Engineer: The target is a bacterial DUF72 domain-containing protein: MQRRELEYLSRQMNSAEINGSFYSLQRPERYRAWVEQTPDGFVFAVKGGRYITHMKQLRDVEVPLANFFASGVLALGEKLGPILWQLPPRLVFDAERLRAFFDLLPRTTQAAAELAKKHDDKLKGEPHTDSGPERPLRYALEVRHPSFRSPEFFDLLRGNGIASVVADSAGTWITLEEVTADFVYVRLHGDEELYASGYSEQALQRWAEKIRKWQDGKRDAYVYFDNDIKVKAPGDAIRLAEILS

The starting nanobody, numbered sequentially like the target, is: QVQLVESGGGVVQPGRSLRLSCAASGSKYSLEVMGWYRQAPGKQRELVASISSGDGSTNYADSVKGRFTISRDNSKNTMYLQMNSLKPEDTAVYYCYAIYLLELPGVSPAVANYWGQGTQVTVSS

The predicted pose of the binder on its target:
């Protein structure tokens, strides 16, 4: 029990979420630089592109997905963690749309490399289509529309092994706290003020208790702070990791 | 790459003192916290003491308060643990650890832990 807790906590401290990938396709040399600049055992979650989630709203995205993977995601190698798809607040739950999207998602690095070969000319520079050794790929979905508070949605996620993101948005959007995969993905956007407020000691203790419960001694937890307008995220991340140790 | 090198461990009699050192090197990143953990045979690794780079605040395990003092030499990027009034129950491998803030373009601010290889402290009559 304690050894497993220590293993899970190390991932929380030696981990980061790549967010630049949300705004634009990156290049393979950027991903390789991130690998070189971090210690062994470091893990990167990768935020999927807003073109896929916000512009296309998950429709007709096979080539956009190919571009995303070809841009260098697989160059992270052993440091590649879950891929996050964050949906816009106005996108309602639509089971057929989600099933179609999930069916496109490669579940291994080998399948992702094959998909990456279908990229188009929106990539600048040399694409990265090498799978490396075969590894499973993990996905997390963050939703913001109230219609996703639904047993059907959670059953769909469980059937696909996709994690429902637990997001704290200071009351701005819905909070879902369902465990739907063999890992947990948490995003902390601010306790009292979206993207800006820090977390009190009491709030961090409460989050630590929840995360331990969701881990249930067997699940990885990926926890990222996005409350950095007032430079609070690094301190909150350090403190939460200390509490969870 | 960041390296943490411990020194100062050894065998001493109860009631005596030891001073552990940890030198941090090889980093362009911001060092936020340094500290010591220890692990006795068959037991979990436990926090002994830590010191923050920001405000210099310290934290101590209850079992060492009043006996151990953590300090940092800012000019040498080196941390020390002065261990006075040593007891047999202080026998353990002592690990230096450090928490760095990593600032990477296109990535949210991240923190990383680094650990030293450990130094043995044995307190026996």
């Amino acid at each position: 029990m304690q050894r497993r807790e220590l293993e899970y906590l190390s991932r929380q401290m030696n981990s980061a979420e790549i967010n630049g990938s949300f705004y634009s396709l990156q290049r393979p040399e950027r991903y390789r630089a991130w690998v070189e600049q971090t210690p062994d055992g470091f893990v990167f979650a990768v935020k999927g592109g807003r073109y896929i989630t916000h512009m296309k709203q998950l429709r007709d995205v096979e080539v956009p997905l190919a571009n995303f993977f070809a841009s260098g995601v697989l160059a992270l190698g052993e440091k590649l963690g879950p891929i996050l798809w964050q949906l816009p607040p106005r996108l309602v739950f639509d089971a057929e749309r989600l099933r179609a999207f999930f069916d496109l998602l490669p579940r291994t690095t080998q399948a992702a490399a094959e998909l990456a070969k279908k990229h188009d000319d929106k990539l600048k520079g040399e694409p990265h289509t090498d799978s490396g050794p075969e590894r499973p790929l993990r996905y997390a979905l963050e939703v913001r529309h109230p219609s996703f508070r639904s047993p059907e949605f959670f059953d769909l996620l469980r059937g696909n092994g996709i994690a429902s993101v637990v997001a704290d948005s200071a009351g701005t959007w819905i909070t879902l706290e369902e465990v739907t995969a063999d890992f947990v993905y948490v995003r902390l956007h601010g306790d009292e003020e979206l993207y800006a407020s820090g977390y009190s000691e009491q709030a961090l203790q409460r989050w630590a208790e929840k995360i331990r419960k969701w881990q249930d001694g067997k699940r990885d937890a990926y926890v990222y702070f996005d409350n950095d307008i007032k430079v609070k995220a690094p301190g909150d991340a350090i403190r939460l990791a200390e509490i969870l140790s | 790459q960041v390296q943490l090198v411990e020194s100062g461990g050894g065998v001493v009699q109860p009631g005596r003192s030891l001073r552990l050192s940890c030198a941090a090197s090889g980093s362009k990143y911001s060092l936020e916290v340094m500290g010591w953990y220890r692990q006795a045979p068959g037991k979990q690794r436990e926090l002994v003491a830590s010191i923050s780079s920001g405000d210099g605040s310290t934290n101590y395990a209850d079992s060492v308060k009043g006996r151990f003092t953590i300090s940092r030499d800012n000019s040498k990027n080196t941390m020390y643990l002065q261990m006075n009034s040593l007891k047999p129950e202080d026998t353990a491998v002592y690990y230096c650890y450090a928490i760095y803030l990593l600032e990477l373009p296109g990535v949210s601010p991240a923190v990383a832990n680094y650990w030293g290889q450990g130094t043995q402290v044995t307190v026996s009559s």

Analyst: All structures and binding effects here are computed, not measured.

Engineer: What happens with glutamine in place of Leu102 and phenylalanine in place of Pro109, in the binder's CDR3?

Analyst: Predicted affinity falls. Leu102 originally grazes target residues around Pro39, while Pro109 rests against the target's Asp228 and Pro234. The variant has no reliable pose, and neither mutation can be blamed separately.

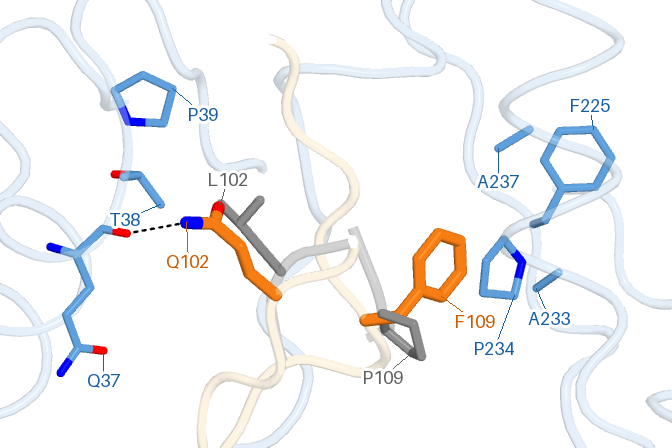
Glutamine in place of Leu102 and phenylalanine in place of Pro109, with old side chains gray, new ones orange, and target residues including Pro39 and Pro234 blue. In every panel, a dashed line is a polar contact in that particular model; only those that persist from model to model count as bonds in the text.

Engineer: And leucine in place of Pro105, in the same loop?

Analyst: Computed binding goes down sharply. Pro105's backbone hydrogen-bonds to target Trp34, whereas the leucine variant cannot be placed with confidence. Proline's ring may hold the loop in a shape that fits.

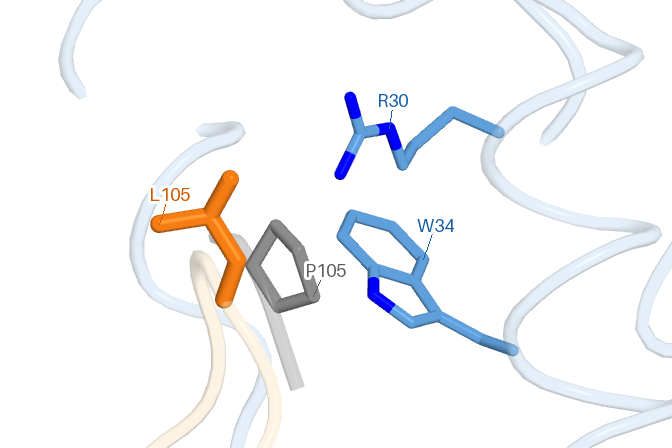
Leucine in place of Pro105, with target Arg30 and Trp34.

Engineer: What about arginine in place of Glu32, in CDR1?

Analyst: Predicted affinity rises, and this becomes the template. Glu32 lies against target Ile238; arginine only brushes it and Pro234, while binder Val111 gains contact with Pro234. Arginine's light contacts don't explain the gain, though the reversed charge may matter.

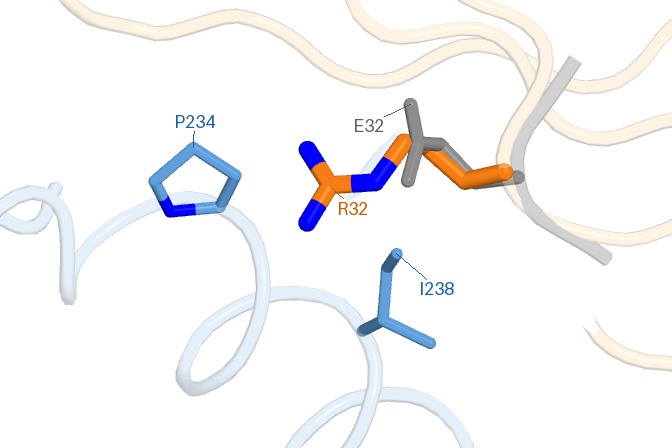
Arginine in place of Glu32, with target Pro234 and Ile238.

Engineer: How does leucine in place of Ile99, in CDR3, fare?

Analyst: It is predicted to weaken binding. Isoleucine sits against the target's Met13 and Ile238, but leucine merely skims Glu242. Moving the side chain's branch seems to cost hydrophobic packing in this template.

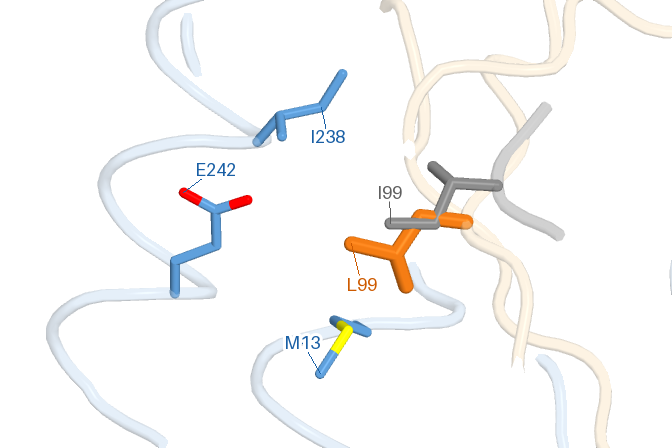
Leucine in place of Ile99, with target Met13, Ile238 and Glu242.

Engineer: Suppose CDR3 has arginine in place of Gly106 and threonine in place of Ser108?

Analyst: Predicted affinity decreases steeply. In the template, Gly106 makes backbone-to-backbone hydrogen bonds with target Asn19 and Gly20, as Ser108 does with Glu17 on a target strand. No dependable pose emerges for the variant. Added bulk might disrupt that pairing, but this variant cannot separate the mutations.

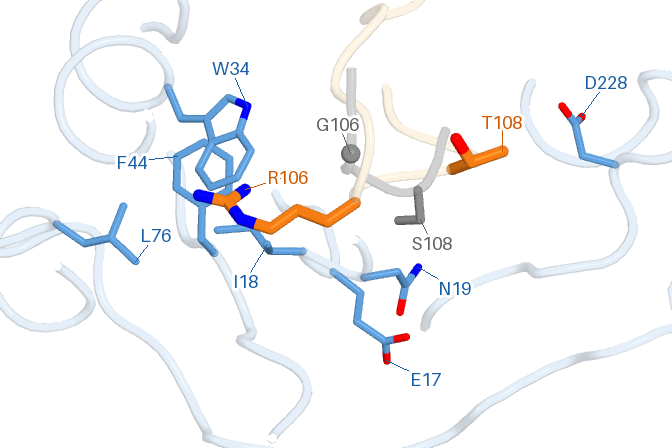
Arginine in place of Gly106 and threonine in place of Ser108, overlaid on the template's pose, with target Glu17, Asn19 and Trp34.

Engineer: What of threonine in place of Leu104 and isoleucine in place of Ala110, also in CDR3?

Analyst: Computed binding goes down a long way. Leu104 nestles against target Gln37 and Phe44, whereas threonine hardly reaches Arg30 and Trp34. Ile110 meets target Phe42 more fully than alanine does, but the binder loses backbone hydrogen bonds from Pro105 to target Trp34 and from Val111 to target Asn14. Binder Glu103 also approaches the target's like-charged Asp228. Together, the mutations appear to unseat the loop.

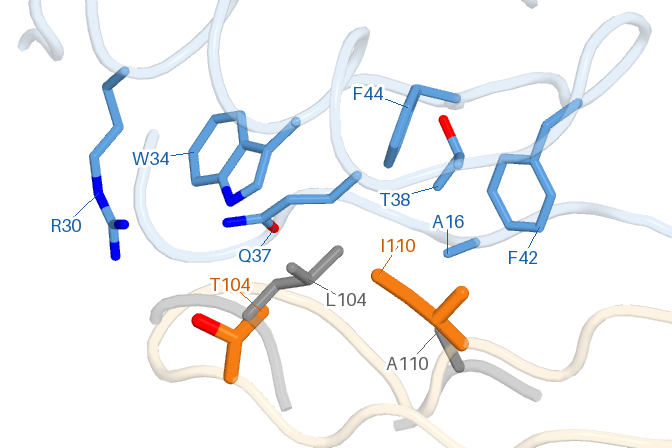
Threonine in place of Leu104 and isoleucine in place of Ala110, with target Trp34, Gln37, Phe42 and Phe44.

Engineer: And isoleucine in place of Leu102?

Analyst: Predicted affinity is essentially unchanged, so the template keeps leucine. Contact moves from target Thr38 to Pro39 and Phe42, while binder Ile99 loses its hold on target Met13 and Ile238. Gains and losses may cancel.

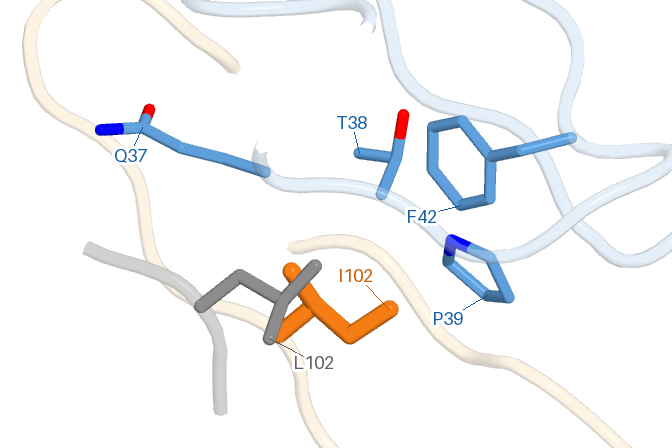
Isoleucine in place of Leu102, with target Thr38, Pro39 and Phe42.

Engineer: What does tyrosine in place of Ala112, further along CDR3, do?

Analyst: Predicted affinity decreases. Alanine touches target Pro39 and Phe42; tyrosine keeps Pro39 but trades Phe42 for Asn14. The binder's Ile99 and Val111 both lose target Met13, suggesting that the large ring displaces its neighbours.

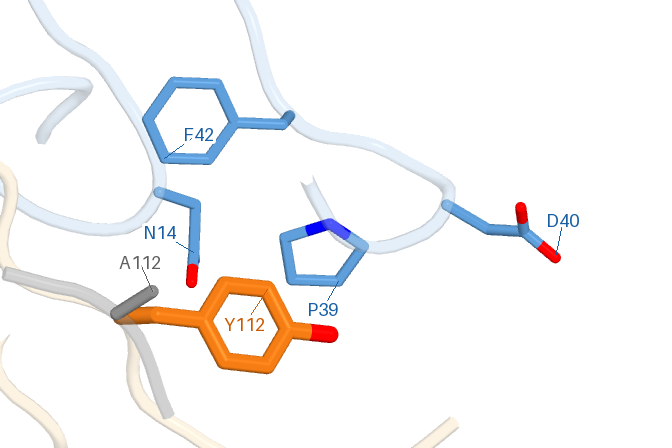
Tyrosine in place of Ala112, with target Asn14, Pro39 and Phe42.

Engineer: How about asparagine in place of Ser108?

Analyst: Computed binding stays about level, and serine remains. Asparagine preserves the backbone pairing with target Glu17 and exchanges serine's other hydrogen bond there for one to Asn19. Binder Pro109 loses contact with target Ala233 and Pro234, perhaps offsetting any benefit.

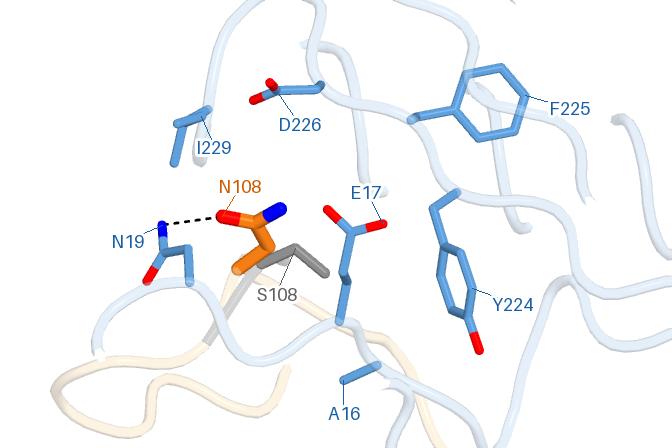
Asparagine in place of Ser108, with target Glu17 and Asn19.

Engineer: And leucine in place of Ala112?

Analyst: Predicted affinity increases, so Leu112 joins Arg32 in the template. Like alanine, leucine contacts target Pro39 and Phe42, and it plausibly fills that nonpolar patch better, without tyrosine's rigid bulk. The pose also shifts: binder Ile99 gains target Glu242 but loses Met13, among other changes, so the benefit may not be purely local.

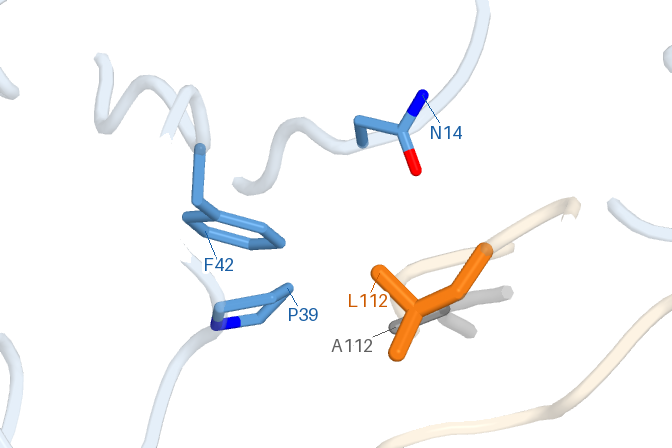
Leucine in place of Ala112, with target Asn14, Pro39 and Phe42.

Engineer: What about threonine in place of Ser108 by itself?

Analyst: Predicted affinity holds roughly steady, and the template is unchanged. Threonine retains serine's hydrogen bonds to target Glu17 and adds some packing there. That tolerance points to Arg106 as the likelier problem in the earlier pair, although the template differs.

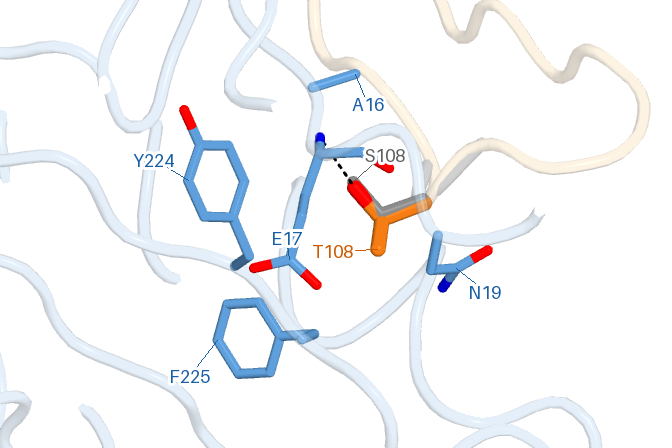
Threonine in place of Ser108, with target Ala16, Glu17 and Asn19.

Engineer: And asparagine in place of Gly106?

Analyst: This mutation is predicted to weaken binding. The backbone bonds to target Asn19 and Gly20 persist, with added packing against Gly20, so contacts don't account for it. The loop may need a backbone conformation that glycine adopts more easily.

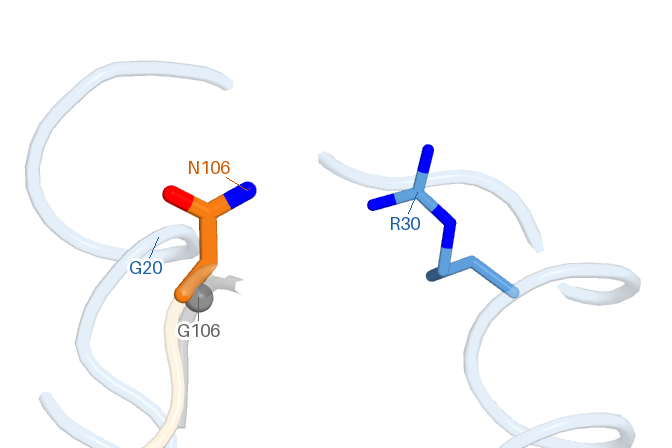
Asparagine in place of Gly106, with target Gly20 and Arg30.

Engineer: What happens with arginine in place of Ser52, in CDR2, plus leucine in place of Ile99?

Analyst: Computed binding goes up, and both enter the template. Ser52 has no lasting target contact, whereas arginine forms a salt bridge with target Glu242, despite the like charge of Arg239 nearby. Leu99 keeps contact with target Glu242 and swaps Ile238 for Ala241. Since Leu99 alone lowers predicted affinity on an earlier template, the salt bridge is a plausible cause, but no variant isolates Arg52.

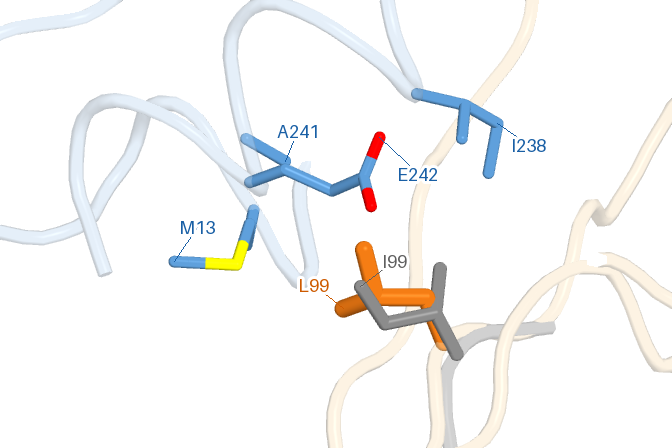
Leucine in place of Ile99, with target Ile238, Ala241 and Glu242.

Engineer: How does leucine in place of Tyr29, in CDR1, do?

Analyst: Predicted affinity falls. Tyrosine lightly touches target Gln37, Thr38 and Pro39, while leucine makes no consistent contact. The longer aromatic side chain may supply useful reach.

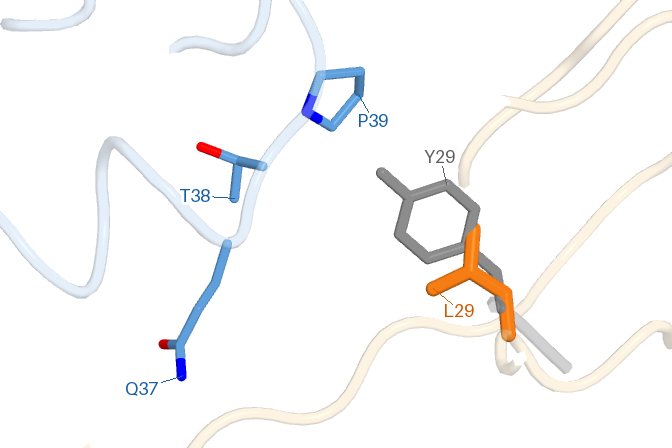
Leucine in place of Tyr29, with target Gln37, Thr38 and Pro39.

Engineer: Which design is best overall?

Analyst: The one carrying Arg32, Arg52, Leu99 and Leu112, with a confidently modelled interface and predicted affinity far above the start: QVQLVESGGGVVQPGRSLRLSCAASGSKYSLRVMGWYRQAPGKQRELVASIRSGDGSTNYADSVKGRFTISRDNSKNTMYLQMNSLKPEDTAVYYCYALYLLELPGVSPAVLNYWGQGTQVTVSS

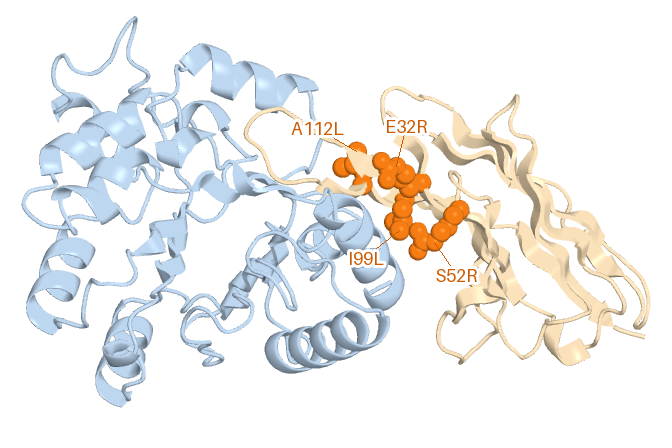
The whole final complex, with the target pale blue, the binder pale orange and mutated side chains as orange spheres.

Engineer: So what does this target want from a binder?

Analyst: The predictions favor a CDR3 whose backbone pairs with target Asn14, Glu17, Asn19 and Gly20, keeping binder Pro105 and Gly106, with serine, threonine or asparagine at 108. Aliphatic side chains surround that pairing: Leu104 against target Trp34 and Gln37, Val111 against Met13 and Ile238, Leu112 against Pro39 and Phe42, and leucine or isoleucine at 102. They also favor binder Tyr29, Arg32, and Arg52 together with Leu99 facing target Glu242. They disfavor replacing Pro105 or Gly106, tyrosine at 112, Leu99 without its later partners, and the pairs Gln102 with Phe109 and Thr104 with Ile110.